# Shaping a minibinder against a Micrococcus I36 protein

Our target was a protein of peptidase inhibitor family I36 from Micrococcus, and the sequence used here may represent a single domain of it.

The target sequence: MSLSKRIFAGAVTLSLLGGGVAAAQAASPTLCPSNRVCLFDHQDYVGLLGYRQGGGGLVNISSGANDKMSSWSNKTGSHGAWYANQNGGGGCYTMHPNTNNRYVGILFNDQASSWRTDRSC

The 65-residue minibinder we started from: QLSKEEIAEILKEFDAYMKPYAKKLTKSFRVSLMDRVMAEIKKAKSAKEFRKFMRKLMKEIKNAQ

The predicted pose of the binder on its target:
Amino acid sequence: MSLSKRIFAGAVTLSLLGGGVAAAQAASPTLCPSNRVCLFDHQDYVGLLGYRQGGGGLVNISSGANDKMSSWSNKTGSHGAWYANQNGGGGCYTMHPNTNNRYVGILFNDQASSWRTDRSC
Amino acid sequence: QLSKEEIAEILKEFDAYMKPYAKKLTKSFRVSLMDRVMAEIKKAKSAKEFRKFMRKLMKEIKNAQ
């Protein structure tokens, strides 16, 4: 994904604490803790499904979060990867260190079934 | 060579095309398409080649309906 992509509103409703201006802002993974890799249910880092430290091996995504990921954030210095099927099956998609992905794309959306935080594909 | 910007643009076109079909496709079929797209990204030598492949894929998906 290009770093210079056009940014659409995730409108920040400015409260006048007081006062504000409605402004278009880049979506930001504020719910993802520092030094974690996070998966999100919706585009633009909405609906935190879960997070892990870097250096974690392959695990299956829980049944409640399976096939839901639409965006991810990697706030670690480690590569990670997600997979379309359980147990590392169905193709591999790298999550580069210190990068975010606001939308994996319609074909890839709602497919993640396993992931790791210790290496790329 | 195929740049990340060119890939993203072509995938954006594909995403727009896919909206009416996405929820009608089985997981296994979608996974096979994901594998084919990723293999083509690795293999394609130009944006023209990748776009041609993606348009063929769009047609396959439409015809599978």

The site was built mostly from loops. On the target, strands supplied Trp82, Tyr93 and Ser113, while loops supplied Asp67, Ala84, Asn85, Gly90, Tyr103, Gly105, Ile106, Leu107, Phe108 and Gln111.

All the structures and binding effects here were predicted by a model, and experiments might tell a different story. A script chose the changes, making each variant from the best design up to that point, which we'll call the working design. At the outset, the binder could not be placed on the target with any confidence.

## 1. D35N

D35N, in the binder's second helix, was computed to be about neutral. Asparagine removed the negative charge while keeping nearly the same shape, but neither version had a reliable position on the target. The starting sequence remained the working design.

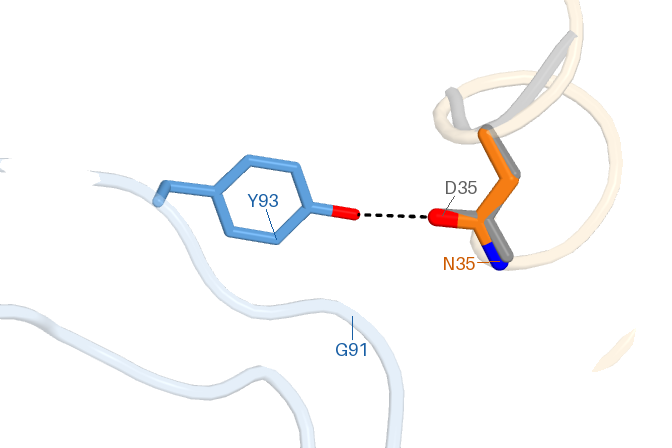
D35N near target Gly91 and Tyr93, with the old binder laid onto the new pose, the old side chain in gray, the new one in orange and target residues in blue. Dashes in these pictures mark polar contacts in a single prediction; the text counts only contacts that most of the models share.

## 2. M18Q

In the first helix, M18Q was predicted to weaken binding. A flexible hydrophobic side chain became a polar one of similar length, perhaps removing useful nonpolar surface. With no trustworthy pose before or after, there were no contacts to check that against. The binder kept Met18.

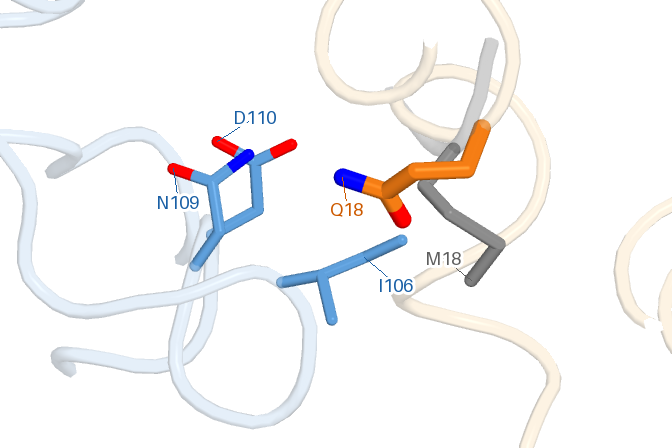
M18Q with target Ile106, Asn109 and Asp110, the old binder superimposed on the new pose.

## 3. D15T

D15T, also in the first helix, was computed to be unfavorable and was dropped. Threonine lacks aspartate's charge and branches close to the backbone, but since both designs were placed uncertainly, we couldn't tie either property to an interaction.

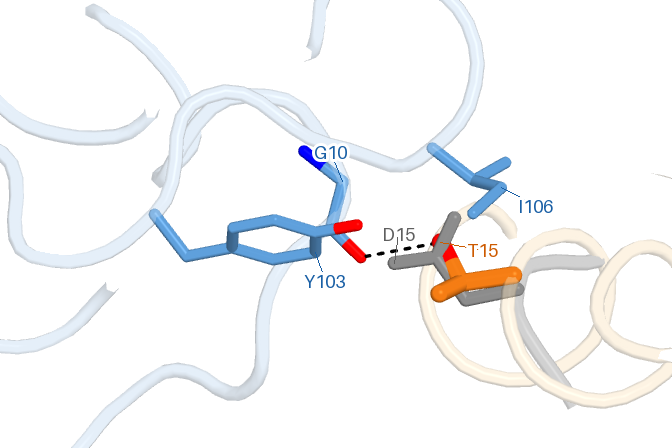
D15T with target Gly10, Tyr103 and Ile106, the old binder superimposed on the new pose.

## 4. D15Y

At the same position, D15Y was predicted to weaken binding. An aromatic ring offered more surface to bury, yet the binder still found no definite placement, leaving no contacts to explain the result. Aspartate stayed.

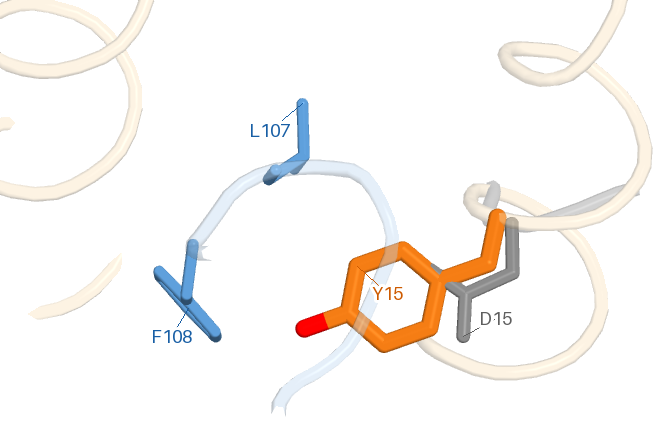
D15Y with target Leu107 and Phe108, the old binder overlaid on the new pose.

## 5. D35P

Back in the second helix, D35P was predicted to strengthen binding. The binder now had a credible pose, although Pro35 itself only grazed target Tyr93. Removing the charge was probably not the whole explanation, because asparagine had done that to no effect. Proline restricts the backbone and can bend a helix, so it may have helped present its neighbors to the target. This variant became the working design.

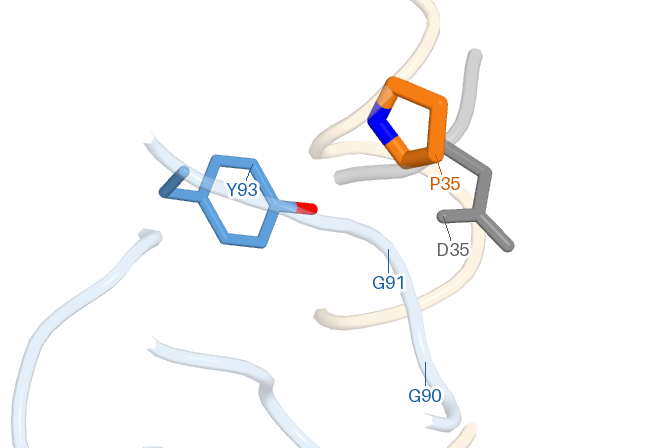
D35P beside target Gly90, Gly91 and Tyr93.

## 6. F14S/S32F

The pair F14S/S32F was computed to be strongly unfavorable. In the working design, Phe14 on the first helix rested against target Leu107, while Ser32 on the second had no lasting contact. After the changes, the pose was no longer reliable. Losing the ring against leucine was a plausible cause, but the new bulk at position 32 could also have contributed. Neither change was kept.

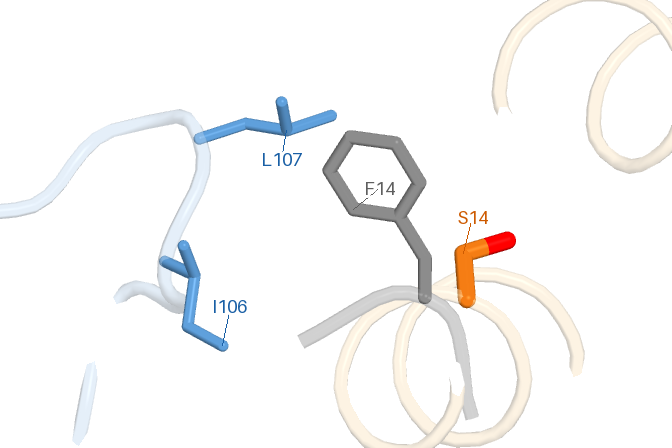
F14S beside target Ile106 and Leu107.

## 7. D15S

D15S was predicted to weaken binding sharply. The binder's Asp15 had nestled against target Gly105 and Ile106 and formed a hydrogen bond to the Ile106 backbone. With serine, confidence in the pose disappeared. Serine can form hydrogen bonds too, but it is shorter and uncharged, so it probably couldn't engage that loop in the same way. The working design stood.

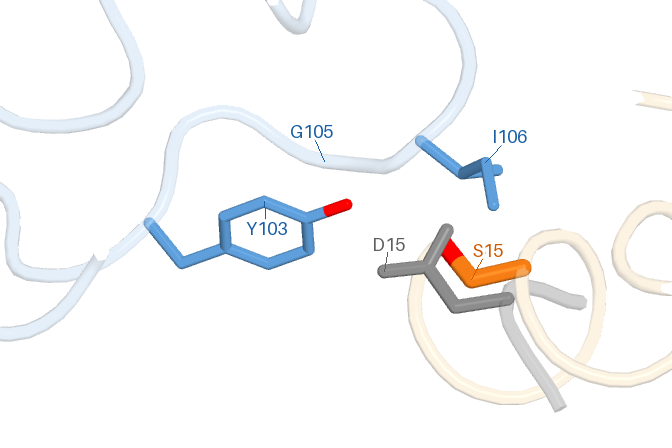
D15S with target Tyr103, Gly105 and Ile106.

## 8. D15E/V31A

Next came D15E/V31A, which was computed to be highly unfavorable and left the binder without a dependable pose. Glutamate preserved the charge at position 15, but its extra carbon may have spoiled the hydrogen bond to the target's Ile106 backbone. On the second helix, alanine trimmed a valine that had fitted against target Ala84 and Gly90. Either change could have been responsible, and both were discarded.

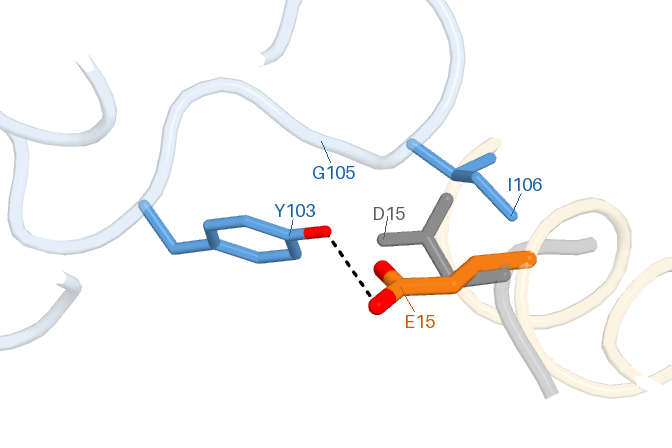
D15E near target Tyr103, Gly105 and Ile106.

## 9. L11K/A16E

Two changes in the first helix, L11K/A16E, were predicted to strengthen binding greatly. Neither position touched the target consistently, before or after, although elsewhere the binder's Val37 gained a contact with target Leu107.

The contacts explained little of so large an effect. Exchanging nonpolar side chains for charged ones may have favored an arrangement with these positions toward water and the hydrophobic face toward the target. We couldn't separate the two changes, and both entered the working design alongside Pro35.

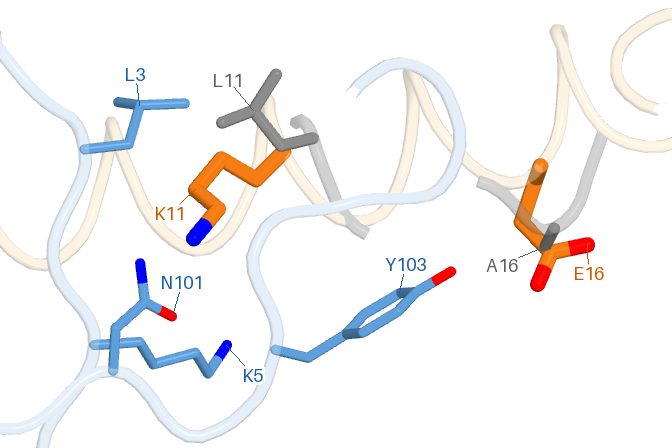
L11K/A16E with target Leu3, Lys5, Asn101 and Tyr103.

## 10. D15W

With D15W, binding was predicted to weaken severely. A large indole replaced the aspartate that had lain against target Gly105 and bonded to the Ile106 backbone, and the pose became uncertain. Smaller, longer and aromatic replacements had now all fared poorly, suggesting that this loop suited aspartate's particular combination of reach and charge. The binder retained Asp15.

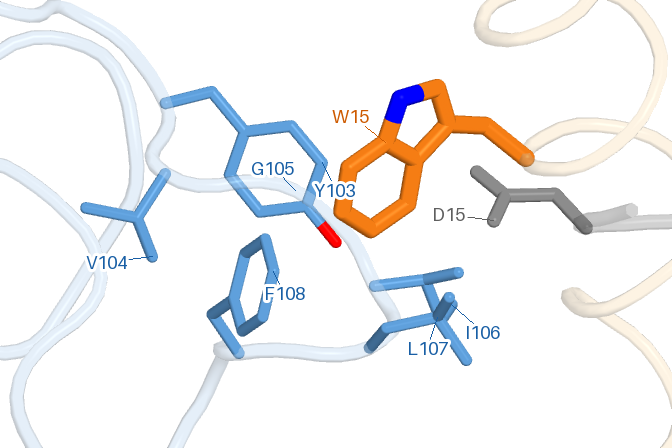
D15W alongside the target stretch from Tyr103 to Phe108.

## 11. A8W

A8W, early in the first helix, was computed to be very unfavorable. Alanine had made no persistent contact, whereas tryptophan lay against target Arg102 and Tyr103. The binder's Lys11 and Asp15 also gained hydrogen bonds to target Tyr103, the former to its backbone, and binder Phe14 reached target Ile106.

But look at what was given up: binder Asp15, Lys19 and Val31 lost their packing against target Gly105, Ile106 and Ala84, respectively. The tryptophan may have drawn the binder toward Tyr103 at the expense of a better fit. New contacts did not guarantee a better design, and the change was rejected.

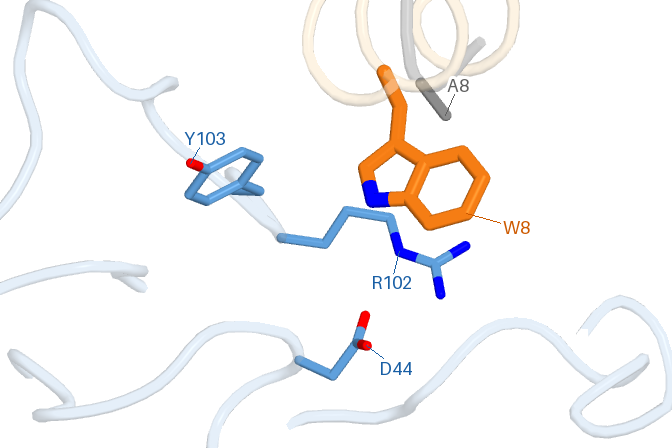
A8W with target Asp44, Arg102 and Tyr103, the old binder laid onto the new pose.

## 12. K4R/F14A

Together, the first-helix changes K4R/F14A were predicted to weaken binding substantially. Lys4 had had no regular partner on the target, while arginine packed against target His96 and hydrogen-bonded to it. Alanine at position 14 gave up the contact with target Leu107.

The binder also shifted. Its Lys11 met target Phe108 and its Met18 met Leu107, but its Lys19, Val31 and Val37 came away from target Ile106, Ala84 and Leu107, respectively. Both variants lacking Phe14 had fared badly, which pointed to a role for the ring, though neither tested it alone. The working design was unchanged.

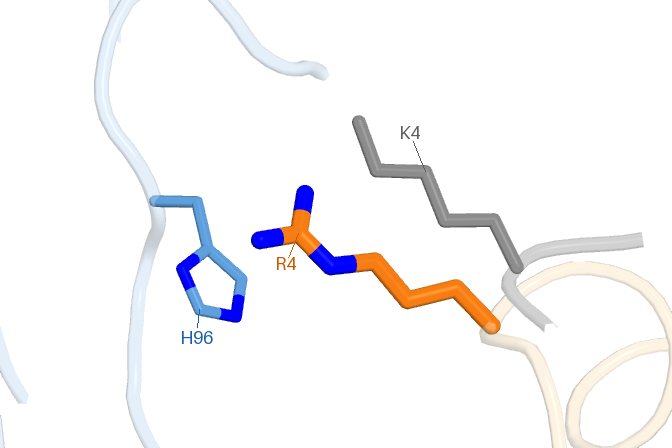
K4R beside target His96, with the old binder overlaid on the new pose.

## 13. R30Y

On the second helix, R30Y was computed to be strongly unfavorable. Arginine had leaned on target Leu107, and with tyrosine no convincing pose remained. Arginine offers a flexible hydrocarbon stem with a charged tip that can stay in water, and a rigid, neutral ring probably couldn't do the same job. The change was set aside.

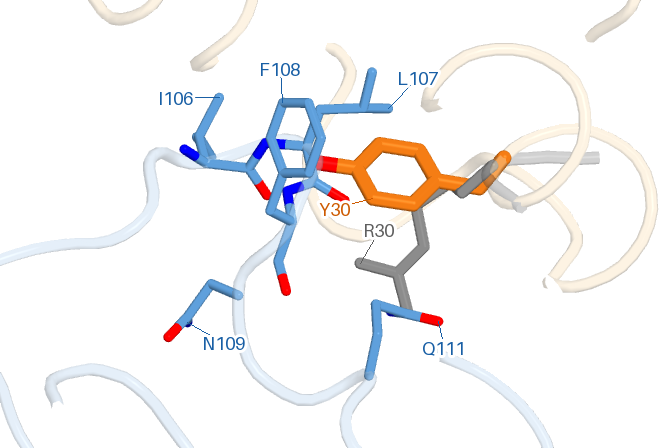
R30Y with target Ile106, Leu107, Phe108, Asn109 and Gln111, the variant laid onto the earlier design's pose.

## 14. L33W/M34Y

The adjacent changes L33W/M34Y were predicted to weaken binding greatly. On the binder's second helix, Leu33 had touched target Leu107, and Met34 had sat among target Trp82, Ala84, Tyr93, Leu107, Phe108 and Gln111. The variant could not be placed reliably. Methionine can bend to fit such a largely hydrophobic pocket, so stiff, bulkier rings may have crowded the interface, though we couldn't say which mattered more. Neither went forward.

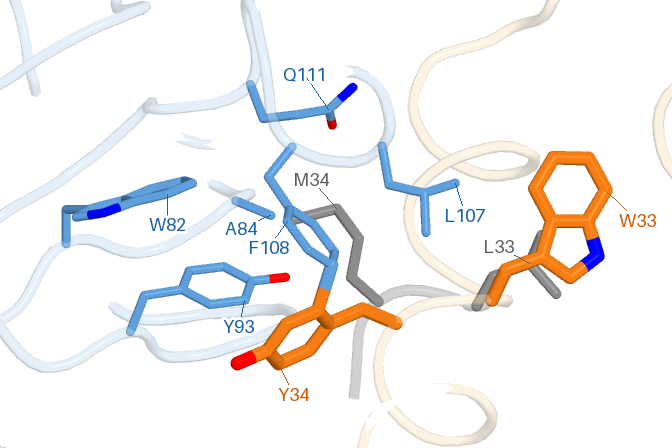
L33W/M34Y among target Trp82, Ala84, Tyr93, Leu107, Phe108 and Gln111.

## 15. M38R

One helical turn further along, M38R was computed to be markedly unfavorable. Methionine had spanned target Tyr93 and Phe108, while arginine kept only Tyr93. The likely costs were the lost packing against Phe108 and a charge brought into a nonpolar patch. Met38 stayed in the binder.

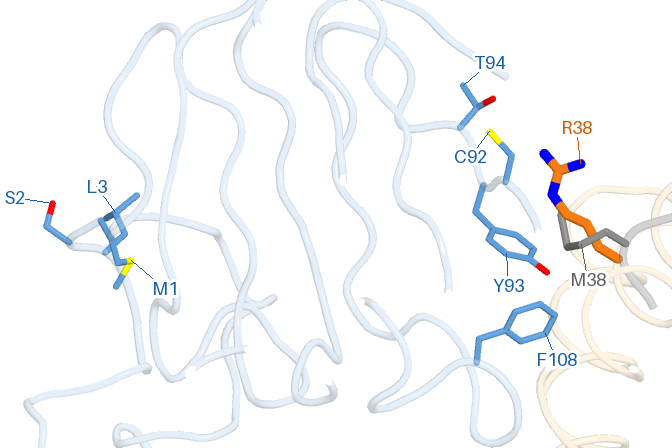
M38R with target residues including Cys92, Tyr93, Thr94 and Phe108.

## 16. K4F/K42R

K4F/K42R, one change in each of the first two helices, was predicted to weaken binding. Neither lysine had held a stable contact. The new phenylalanine merely brushed target Thr13, outside the site, and the arginine found no steady partner. The contacts offered no clear explanation, and both lysines were retained.

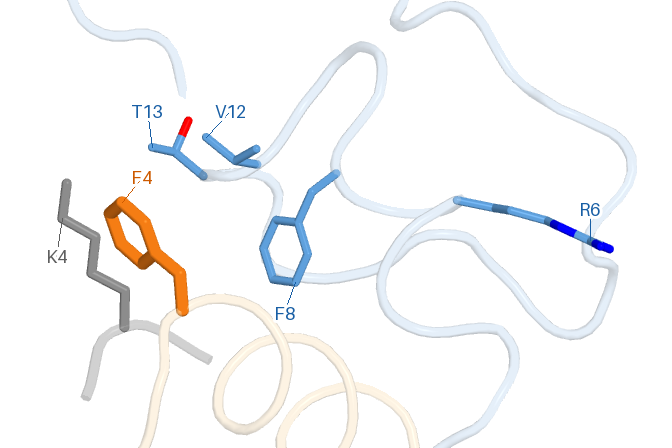
K4F near target Arg6, Phe8, Val12 and Thr13.

## 17. R30K

R30K was computed to be favorable. Lysine rested against target Leu107 just as arginine had, so the contacts didn't reveal the reason. Unlike tyrosine, it preserved both flexibility and positive charge, and its smaller tip may have been easier to accommodate beside the loop. Lys30 joined the working design.

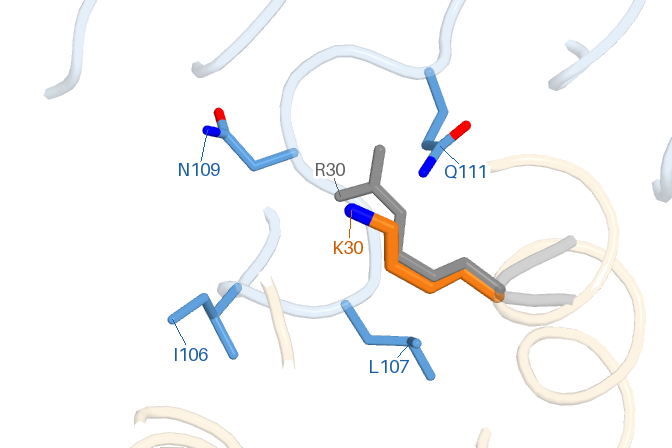
R30K beside target Ile106, Leu107, Asn109 and Gln111.

## 18. V31I

Next door on the second helix, V31I was predicted to weaken binding. Isoleucine met target Ala84 and Gly90 as valine had, but the binder's Lys27 lost its packing against target Asp67. Those small target residues allow a close approach, and one extra carbon may have nudged the helix outward. Valine was kept.

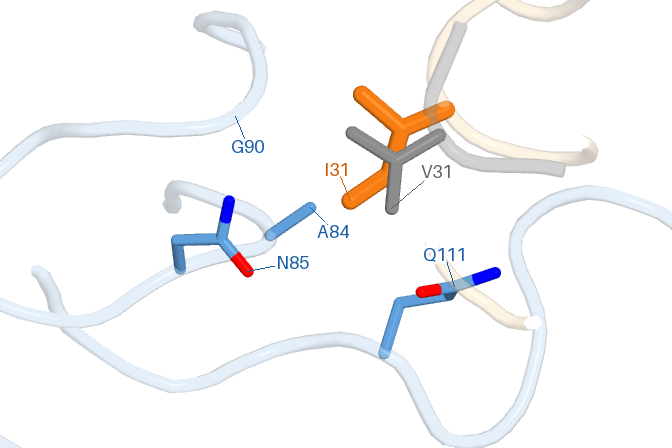
V31I with target Ala84, Asn85, Gly90 and Gln111.

## What this target wanted from a binder

The best design overall carried L11K/A16E/R30K/D35P. It was predicted to bind far better than the start, with a confidently modelled interface.

Its sequence: QLSKEEIAEIKKEFDEYMKPYAKKLTKSFKVSLMPRVMAEIKKAKSAKEFRKFMRKLMKEIKNAQ

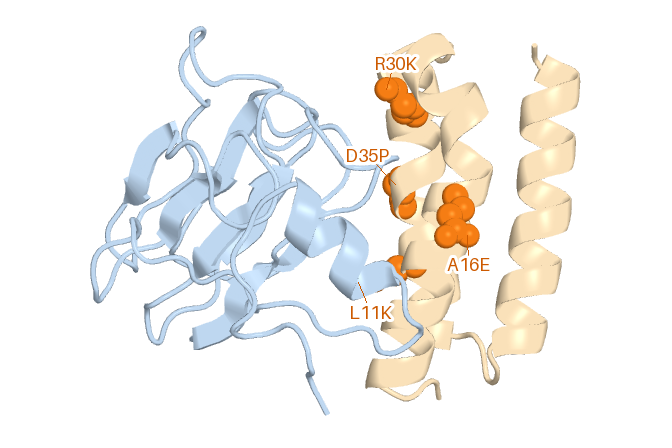
The whole final complex, with the target in pale blue, the binder in pale orange and side chains that differ from the start as orange spheres.

The predictions favored two helices gathered around the target's hydrophobic Ile106, Leu107 and Phe108. From the first helix, Met18, Lys19 and Ala22 covered Ile106, Phe14 supplied a ring against Leu107, and the short, acidic Asp15 hydrogen-bonded to the loop's backbone.

On the second helix, they favored a flexible, positive Lys30 against target Leu107, with hydrophobic Leu33 and Val37 alongside. Pliable methionines served the aromatic region, Met34 in the pocket lined by target Trp82, Tyr93 and Phe108, and Met38 across the latter two. A compact Val31 suited target Ala84 and Gly90. The binder's Lys27, never itself varied, added a salt bridge to target Asp67 and hydrogen bonds to target Ser113 and the backbones of Ala84 and Gln111.

Positions with little or no contact counted too, with the predictions favoring proline at 35 and the charged pair at 11 and 16. They argued against replacing Asp15, enlarging Val31, putting arginine at 38 or placing large rings at 8 or 30. Less certainly, since those changes came in pairs, they also argued against shrinking Phe14 or crowding positions 33 and 34 with aromatic side chains.